How does a small protein grip a surface made mostly of greasy side chains, with only a few polar and charged groups among them? Covering such a surface frees water, but any polar group buried along the way gives up its own hydration and usually needs a partner in return. That was the problem posed by this site on a CRAL-TRIO domain-containing protein from Ostreococcus. All the structures and outcomes here were computed, and none came from a binding experiment.

The target sequence was: MRASRDDASDDASDDAELLASAPDWLLAWFLRDRKLDADKARAKTLKYLEWRRSGYGESELKLSSEVAEEAASGKAVLLGERDAQNRPVVYVTLTKHDVETRELSRTCRLCVKLVDEALEQLRGEGAGAPETLMCVFDLRGFTMKNADIDFVKFFIKCIFDYFPKRISQVLLIEPPWVFTPVWQIVKPLMGKYAALVKQVKAKDAKAYFDPESTLFDA

The starting design, a 70-residue minibinder, was: MSEYEKFIEEVKAEIEAFSDNSELKAEMKKTFLEVLDEMVERVKKNPNNEEEVIGQFKFQLKVLEILKKE

Co-folded model of the target and the binder:
């Protein structure tokens, strides 16, 4: 039997193997995130890698028919255009998200798939590319049917734990009055990262994009 | 009292009973009470807001239940 009774030794060996499987760009990113504190960077990287293995594998997300079905609604897309700082843009249309009918795991996995795609584009562009992405949440027509606290919790984990400092701007487009109390409740949960969020009118959101952009011309 | 008024009293009671044994929970409890007052005023000014305000409080109760587990 190859089984070992020394759980502490097995855990250290499993962690070492998991870290050895990580690409250099990922290790470098967590080191930068933790300001070169190797112990904290190691811990955060292991947490991330274990999370990816728990149903968020990159190939799994790309091949998932369930994620593709979630994407088919058009609720969240990676735009073909960049913002004014050349960042990739994930664009979310809240009226296409119905909390009563959605499957949370599919929504969360779609989110990660789109972040993966954005970051892969940036790695393919080399040293001159930006290192972060922007998220846009279009809240025109938002009602409480679209208010998904379970996904908000997941998105906060993405900002704090899984993709630290990868999302550098969040735009909320035209939030109606019903959104105001939602934001009042969510803002404390975001802590210091609430500063990433700007609520803007559609006409003013254009300033975050190329002047020739037609994204908000409708 | 109306069904709406009974619901608002129930929501207020749930918020008041919420433990504020951390800095986050204390901030959240304060926020829940402020939002409650604001939403009650919105219904007073325009009764057509009642359905969306009920949705707001159901959302708050959901958040409150999540925070109780932490």

The binder laid its second and third helices against a largely helical patch of the target. Helix 2 ran past the target's Trp177, Pro181, Gln184, Ile185, Pro188 and Leu189. Helix 3 shared part of that surface and also reached Met144, Ile149 and Lys153. The starting design served as the first lead, and each round tested one mutation against the current lead.

The first round changed the binder's Glu70 to Tyr, and computed binding went down. This last residue of the chain had formed a salt bridge with the target's Lys153, whereas the uncharged tyrosine only grazed that lysine. A bulky ring may have been awkward to accommodate here, though one substitution could not separate the effects of size and charge.

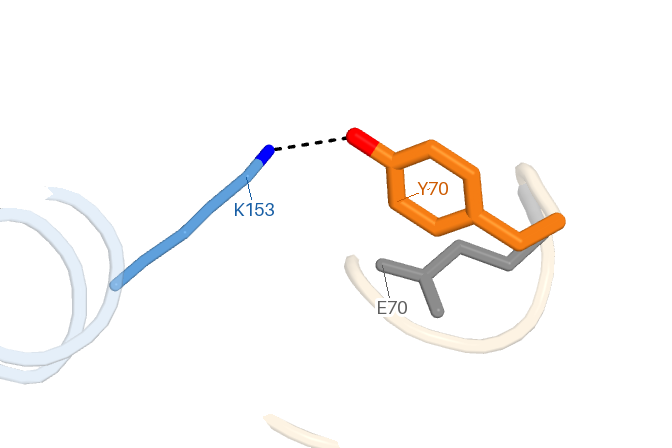
Glu70 to Tyr beside the target's Lys153, with the old side chain in gray, the new one in orange and target residues in blue. Dashes in these pictures mark polar contacts in a single prediction; the text counts only contacts that most of the models share.

Mutating Glu52 to His, in the binder's helix 3, left predicted affinity about the same. The glutamate had touched the target's Thr143, Trp177 and Val178 and formed a hydrogen bond with the backbone of Met144. Histidine retained only the Trp177 and Val178 contacts, so that hydrogen bond appeared dispensable, at least with another polar residue in place. Glu52 stayed.

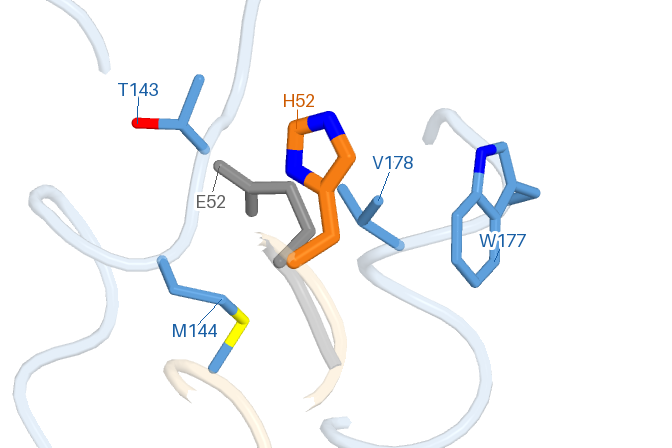
Glu52 to His, with the target's Thr143, Met144, Trp177 and Val178.

With Glu70 to Thr, computed binding was essentially unchanged. Threonine gave up the salt bridge to the target's Lys153 and made no lasting contact of its own. Losing the charge pair was therefore unlikely to be the whole explanation for the tyrosine result. Exposed salt bridges often contribute little, because water solvates both partners well.

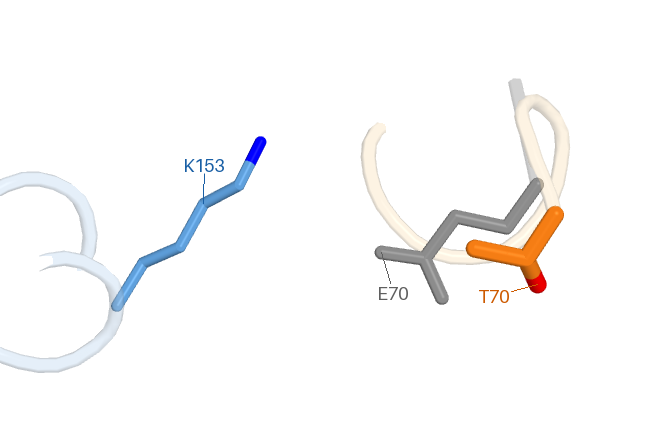
Glu70 to Thr, with the target's Lys153.

Next came Arg42 to Gln in the binder's helix 2, which made no real difference to predicted affinity. Both side chains rested against the target's Trp177. Arginine can attract an aromatic ring through its positive charge, but a neutral amide seemed to serve equally well. The starting design remained the current lead.

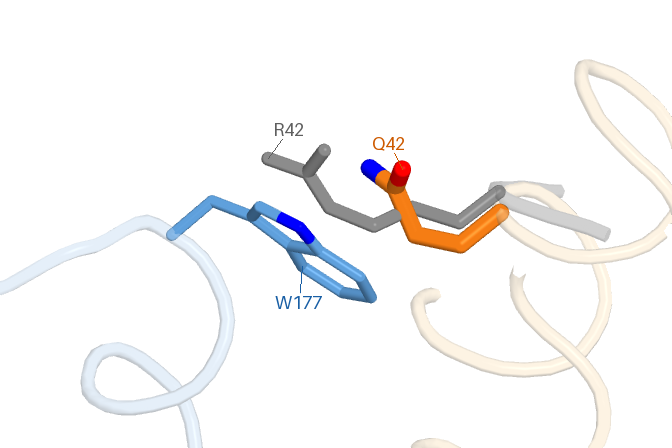
Arg42 to Gln, with the target's Trp177.

When the binder's Phe59 was changed to Ala, computed binding went down sharply. From the middle of helix 3, the phenylalanine had reached the target's Met144, Ala147, Ile149, Val182 and Ile185, all nonpolar. The alanine variant could not be placed on the target with confidence. A methyl group cannot fill the space left by a ring, which suggested that Phe59 was a hydrophobic anchor.

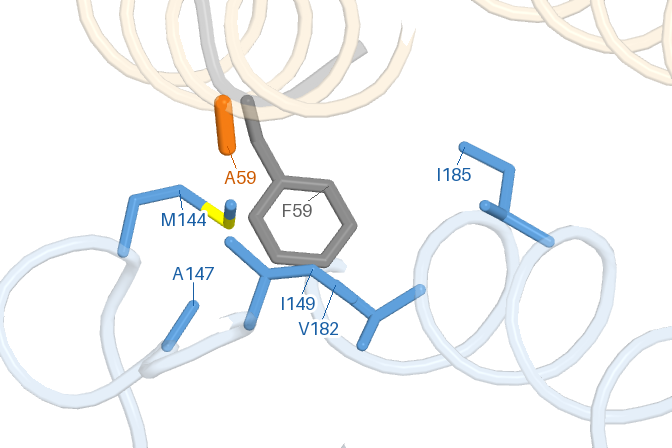
Phe59 to Ala, laid onto the earlier design's pose, with the target's Met144, Ala147, Ile149, Val182 and Ile185.

Predicted affinity was higher after Phe32 to Leu in the binder's helix 2. Both residues touched the target's Ile185, and elsewhere the binder's Gln56 lost its hydrogen bond to the backbone of the target's Val178. These contacts did not explain the gain, although the smaller leucine may have settled more comfortably between the binder's helices and the target. The Leu32 design became the current lead.

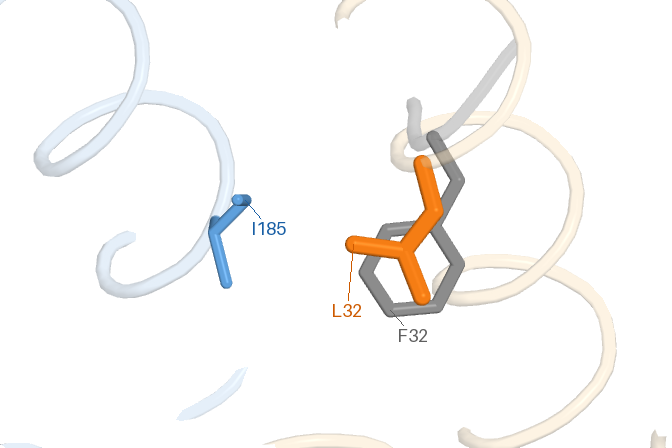
Phe32 to Leu, with the target's Ile185.

The mutation Lys62 to Met, in helix 3, made predicted affinity much lower. The binder's lysine had lain against the target's Ile149, and the methionine variant yielded no reliable bound structure. Methionine preserves a long nonpolar stem, so that contact alone could not account for the drop. The charged tip may have mattered, perhaps by keeping this edge of the helix facing water.

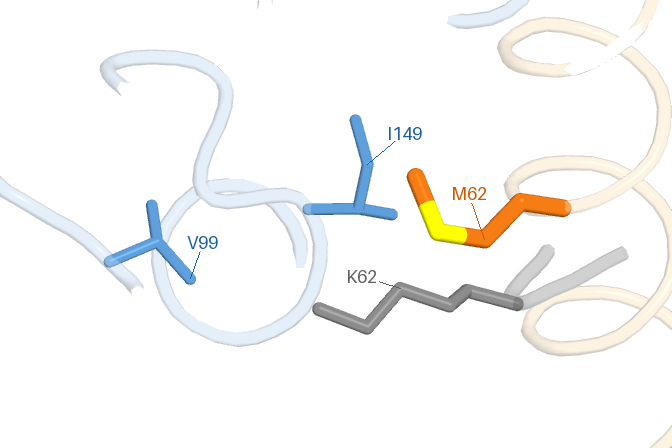
Lys62 to Met, with the target's Val99 and Ile149.

Changing Val35 to Pro within the binder's helix 2 sent computed binding down. Valine had met the target's Pro181 and Gln184, while proline met only Pro181. Farther away, the binder's Leu24 and Glu27 lost touch with the target's Pro188, as did Glu52 with Trp177. Proline lacks the backbone NH that a helix uses for hydrogen bonding, so a distorted helix could plausibly explain such scattered losses.

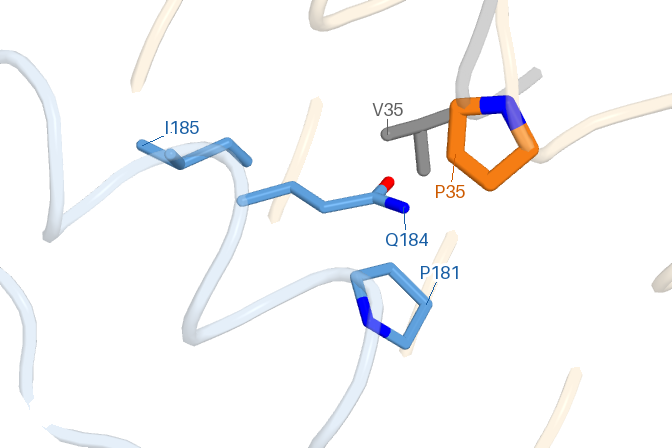
Val35 to Pro, with the target's Pro181, Gln184 and Ile185.

For Glu52 to Phe, predicted affinity was lower. The ring touched the target's Trp177 and Val178 but gave up Thr143 and the hydrogen bond to Met144. Helix 2 also rearranged its contacts: Val35 reached the target's Ile185 and Glu38 hydrogen-bonded to Gln184, while Leu24, Thr31 and Met39 parted from Pro188, Gln184 and Trp177, respectively. Histidine had lost the same local contacts harmlessly, so phenylalanine's greater bulk or lack of polarity was the likelier cause.

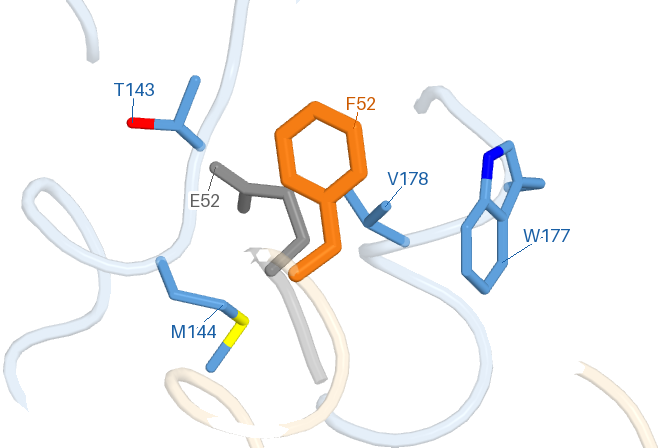
Glu52 to Phe, with the target's Thr143, Met144, Trp177 and Val178.

Computed binding also went down with Glu52 to Met. This flexible side chain touched the target's Met144, Trp177 and Val178, but lost Thr143 and the backbone hydrogen bond. Glutamate and histidine had been comparable in the starting design, while both nonpolar replacements fell short in the Leu32 design. The pattern suggested that this spot, near exposed target backbone, preferred a polar residue.

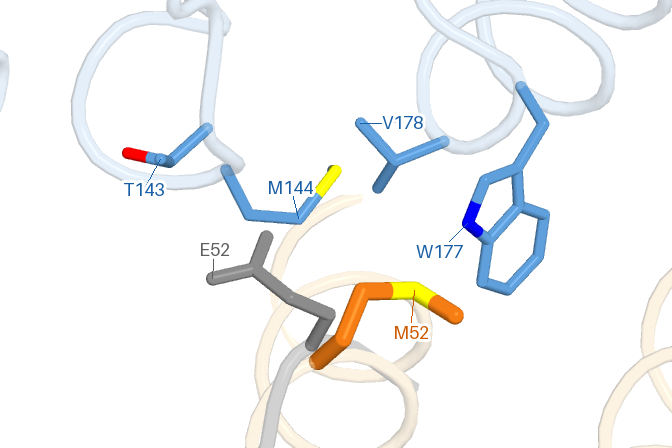
Glu52 to Met, with the target's Thr143, Met144, Trp177 and Val178.

The binder's Asn49 was then mutated to Asp, and computed binding went up. Both residues sat against the target's Trp177, and the hydrogen bond from the binder's Gln56 to the backbone of Val178 returned. Position 49 lay at the beginning of helix 3, where a negative charge can favor the helix dipole and cap free backbone NH groups. A steadier helix was thus one possible explanation. Asp49 joined Leu32 in the current lead.

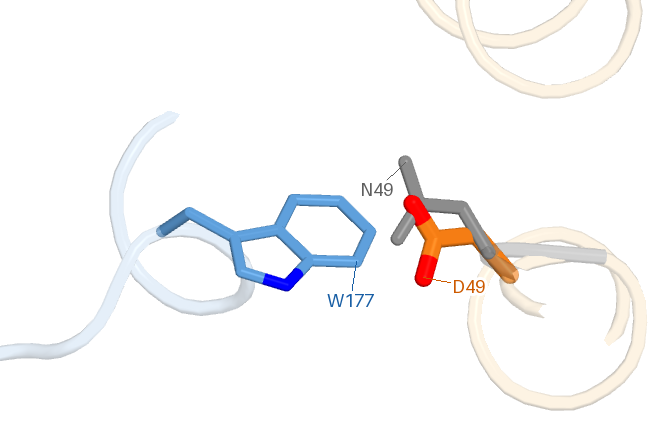
Asn49 to Asp, with the target's Trp177.

Mutating Gln56 to Ile in helix 3 gave a higher predicted affinity. The binder's glutamine had contacted the target's Met144 and Pro181 and hydrogen-bonded to the backbone of Val178. Isoleucine surrendered that bond, kept both contacts and added nonpolar ones with Trp177 and Val178, while the binder's Met39 came away from Trp177. The shorter side chain may have fitted this space better. Ile56 was carried forward with Leu32 and Asp49.

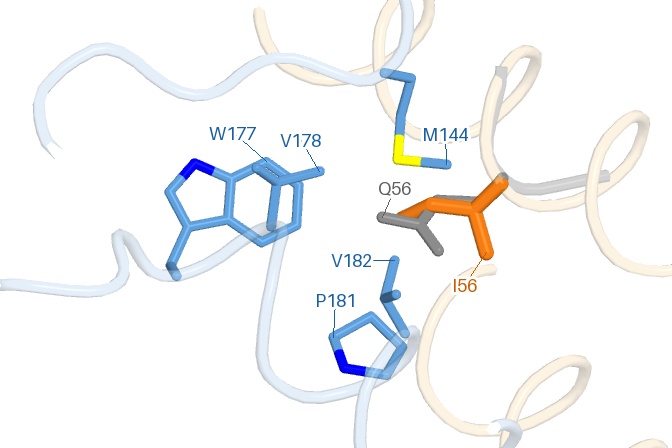
Gln56 to Ile, with the target's Met144, Trp177, Val178, Pro181 and Val182.

After Phe57 to Arg, computed binding went down a long way. This helix 3 residue of the binder had made no sustained contact with the target, yet the arginine variant had no dependable binding arrangement. Interface contacts offered no explanation. The phenylalanine may have supported the binder's own hydrophobic core, where a charge would be costly.

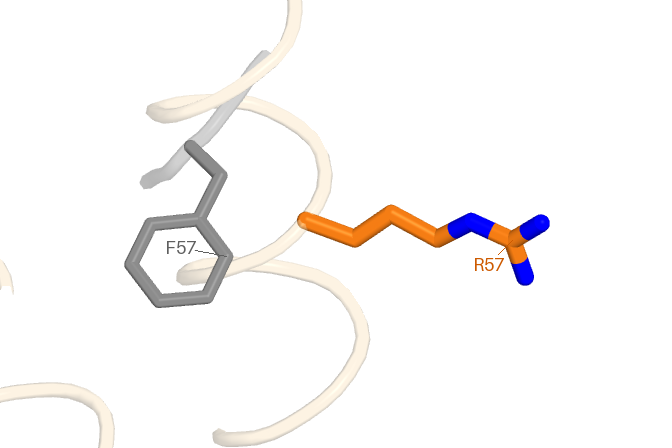
Phe57 to Arg, laid onto the earlier design's pose, with no target residue near enough to be drawn.

Reversing a charge with Arg42 to Glu left predicted affinity roughly level. Glutamate touched the target's Trp177 as arginine had, while the binder's Met39 regained contact with that ring and Ile56 lost it. Positive, neutral and negative residues had now performed similarly here, suggesting that charge mattered little. Arg42 was retained.

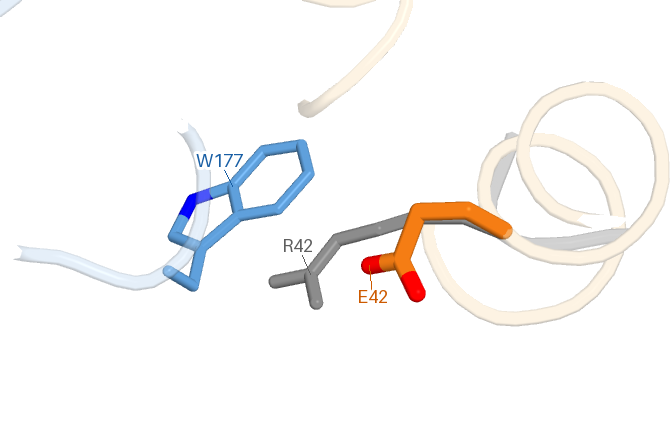
Arg42 to Glu, with the target's Trp177.

Computed binding held about steady for Ile56 to Asn. Isoleucine had nestled against the target's Met144, Trp177, Val178 and Pro181, whereas asparagine only brushed Met144, Pro181, Val182 and Ile185. The binder's Met39 again recovered Trp177, possibly compensating. Since a polar residue matched isoleucine, the earlier gain could not simply be credited to hydrophobicity; being shorter than glutamine was a feature the two shared. Ile56 stayed in the current lead.

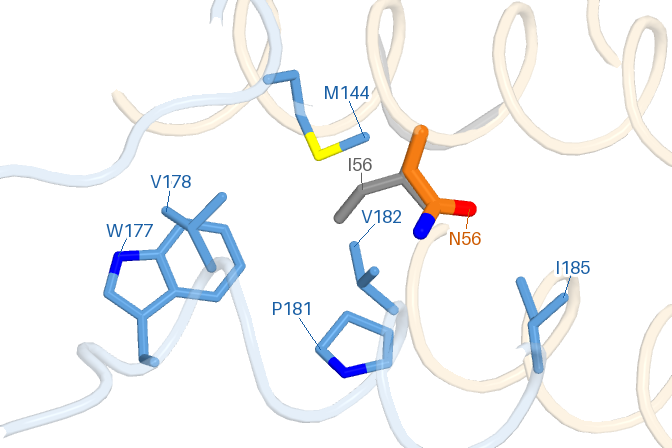
Ile56 to Asn, with the target's Met144, Trp177, Val178, Pro181, Val182 and Ile185.

The best design overall combined Phe32 to Leu, Asn49 to Asp and Gln56 to Ile. Its predicted affinity was much higher than that of the starting design, and its interface was modelled with confidence.

Its sequence was: MSEYEKFIEEVKAEIEAFSDNSELKAEMKKTLLEVLDEMVERVKKNPNDEEEVIGIFKFQLKVLEILKKE

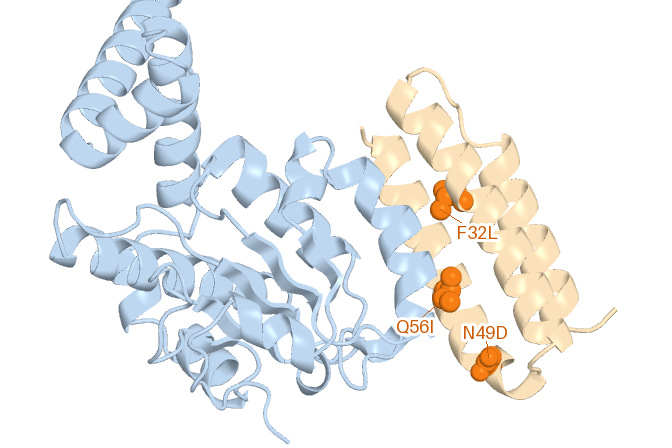
The whole final complex, with the target in pale blue, the binder in pale orange and the side chains that differ from the start as orange spheres.

Taken together, the predictions favored a binder with a large hydrophobic anchor, Phe59, set among the target's Met144, Ala147, Ile149, Val182 and Ile185. Around it they favored Leu32 over phenylalanine against Ile185, a compact isoleucine or asparagine at position 56 near Pro181, and Asp49 at the start of helix 3. The binder's Met28, Thr31, Val63 and Ile66 extended the interface but were never varied. Position 52 appeared to need a polar side chain, and position 62 did far better with lysine than methionine, while charge seemed optional at positions 42 and 70. The changes to avoid were shrinking Phe59 to alanine, putting proline into helix 2, making positions 52 or 62 nonpolar, placing tyrosine at position 70, and swapping Phe57 for a charged residue, even though it lay away from the target.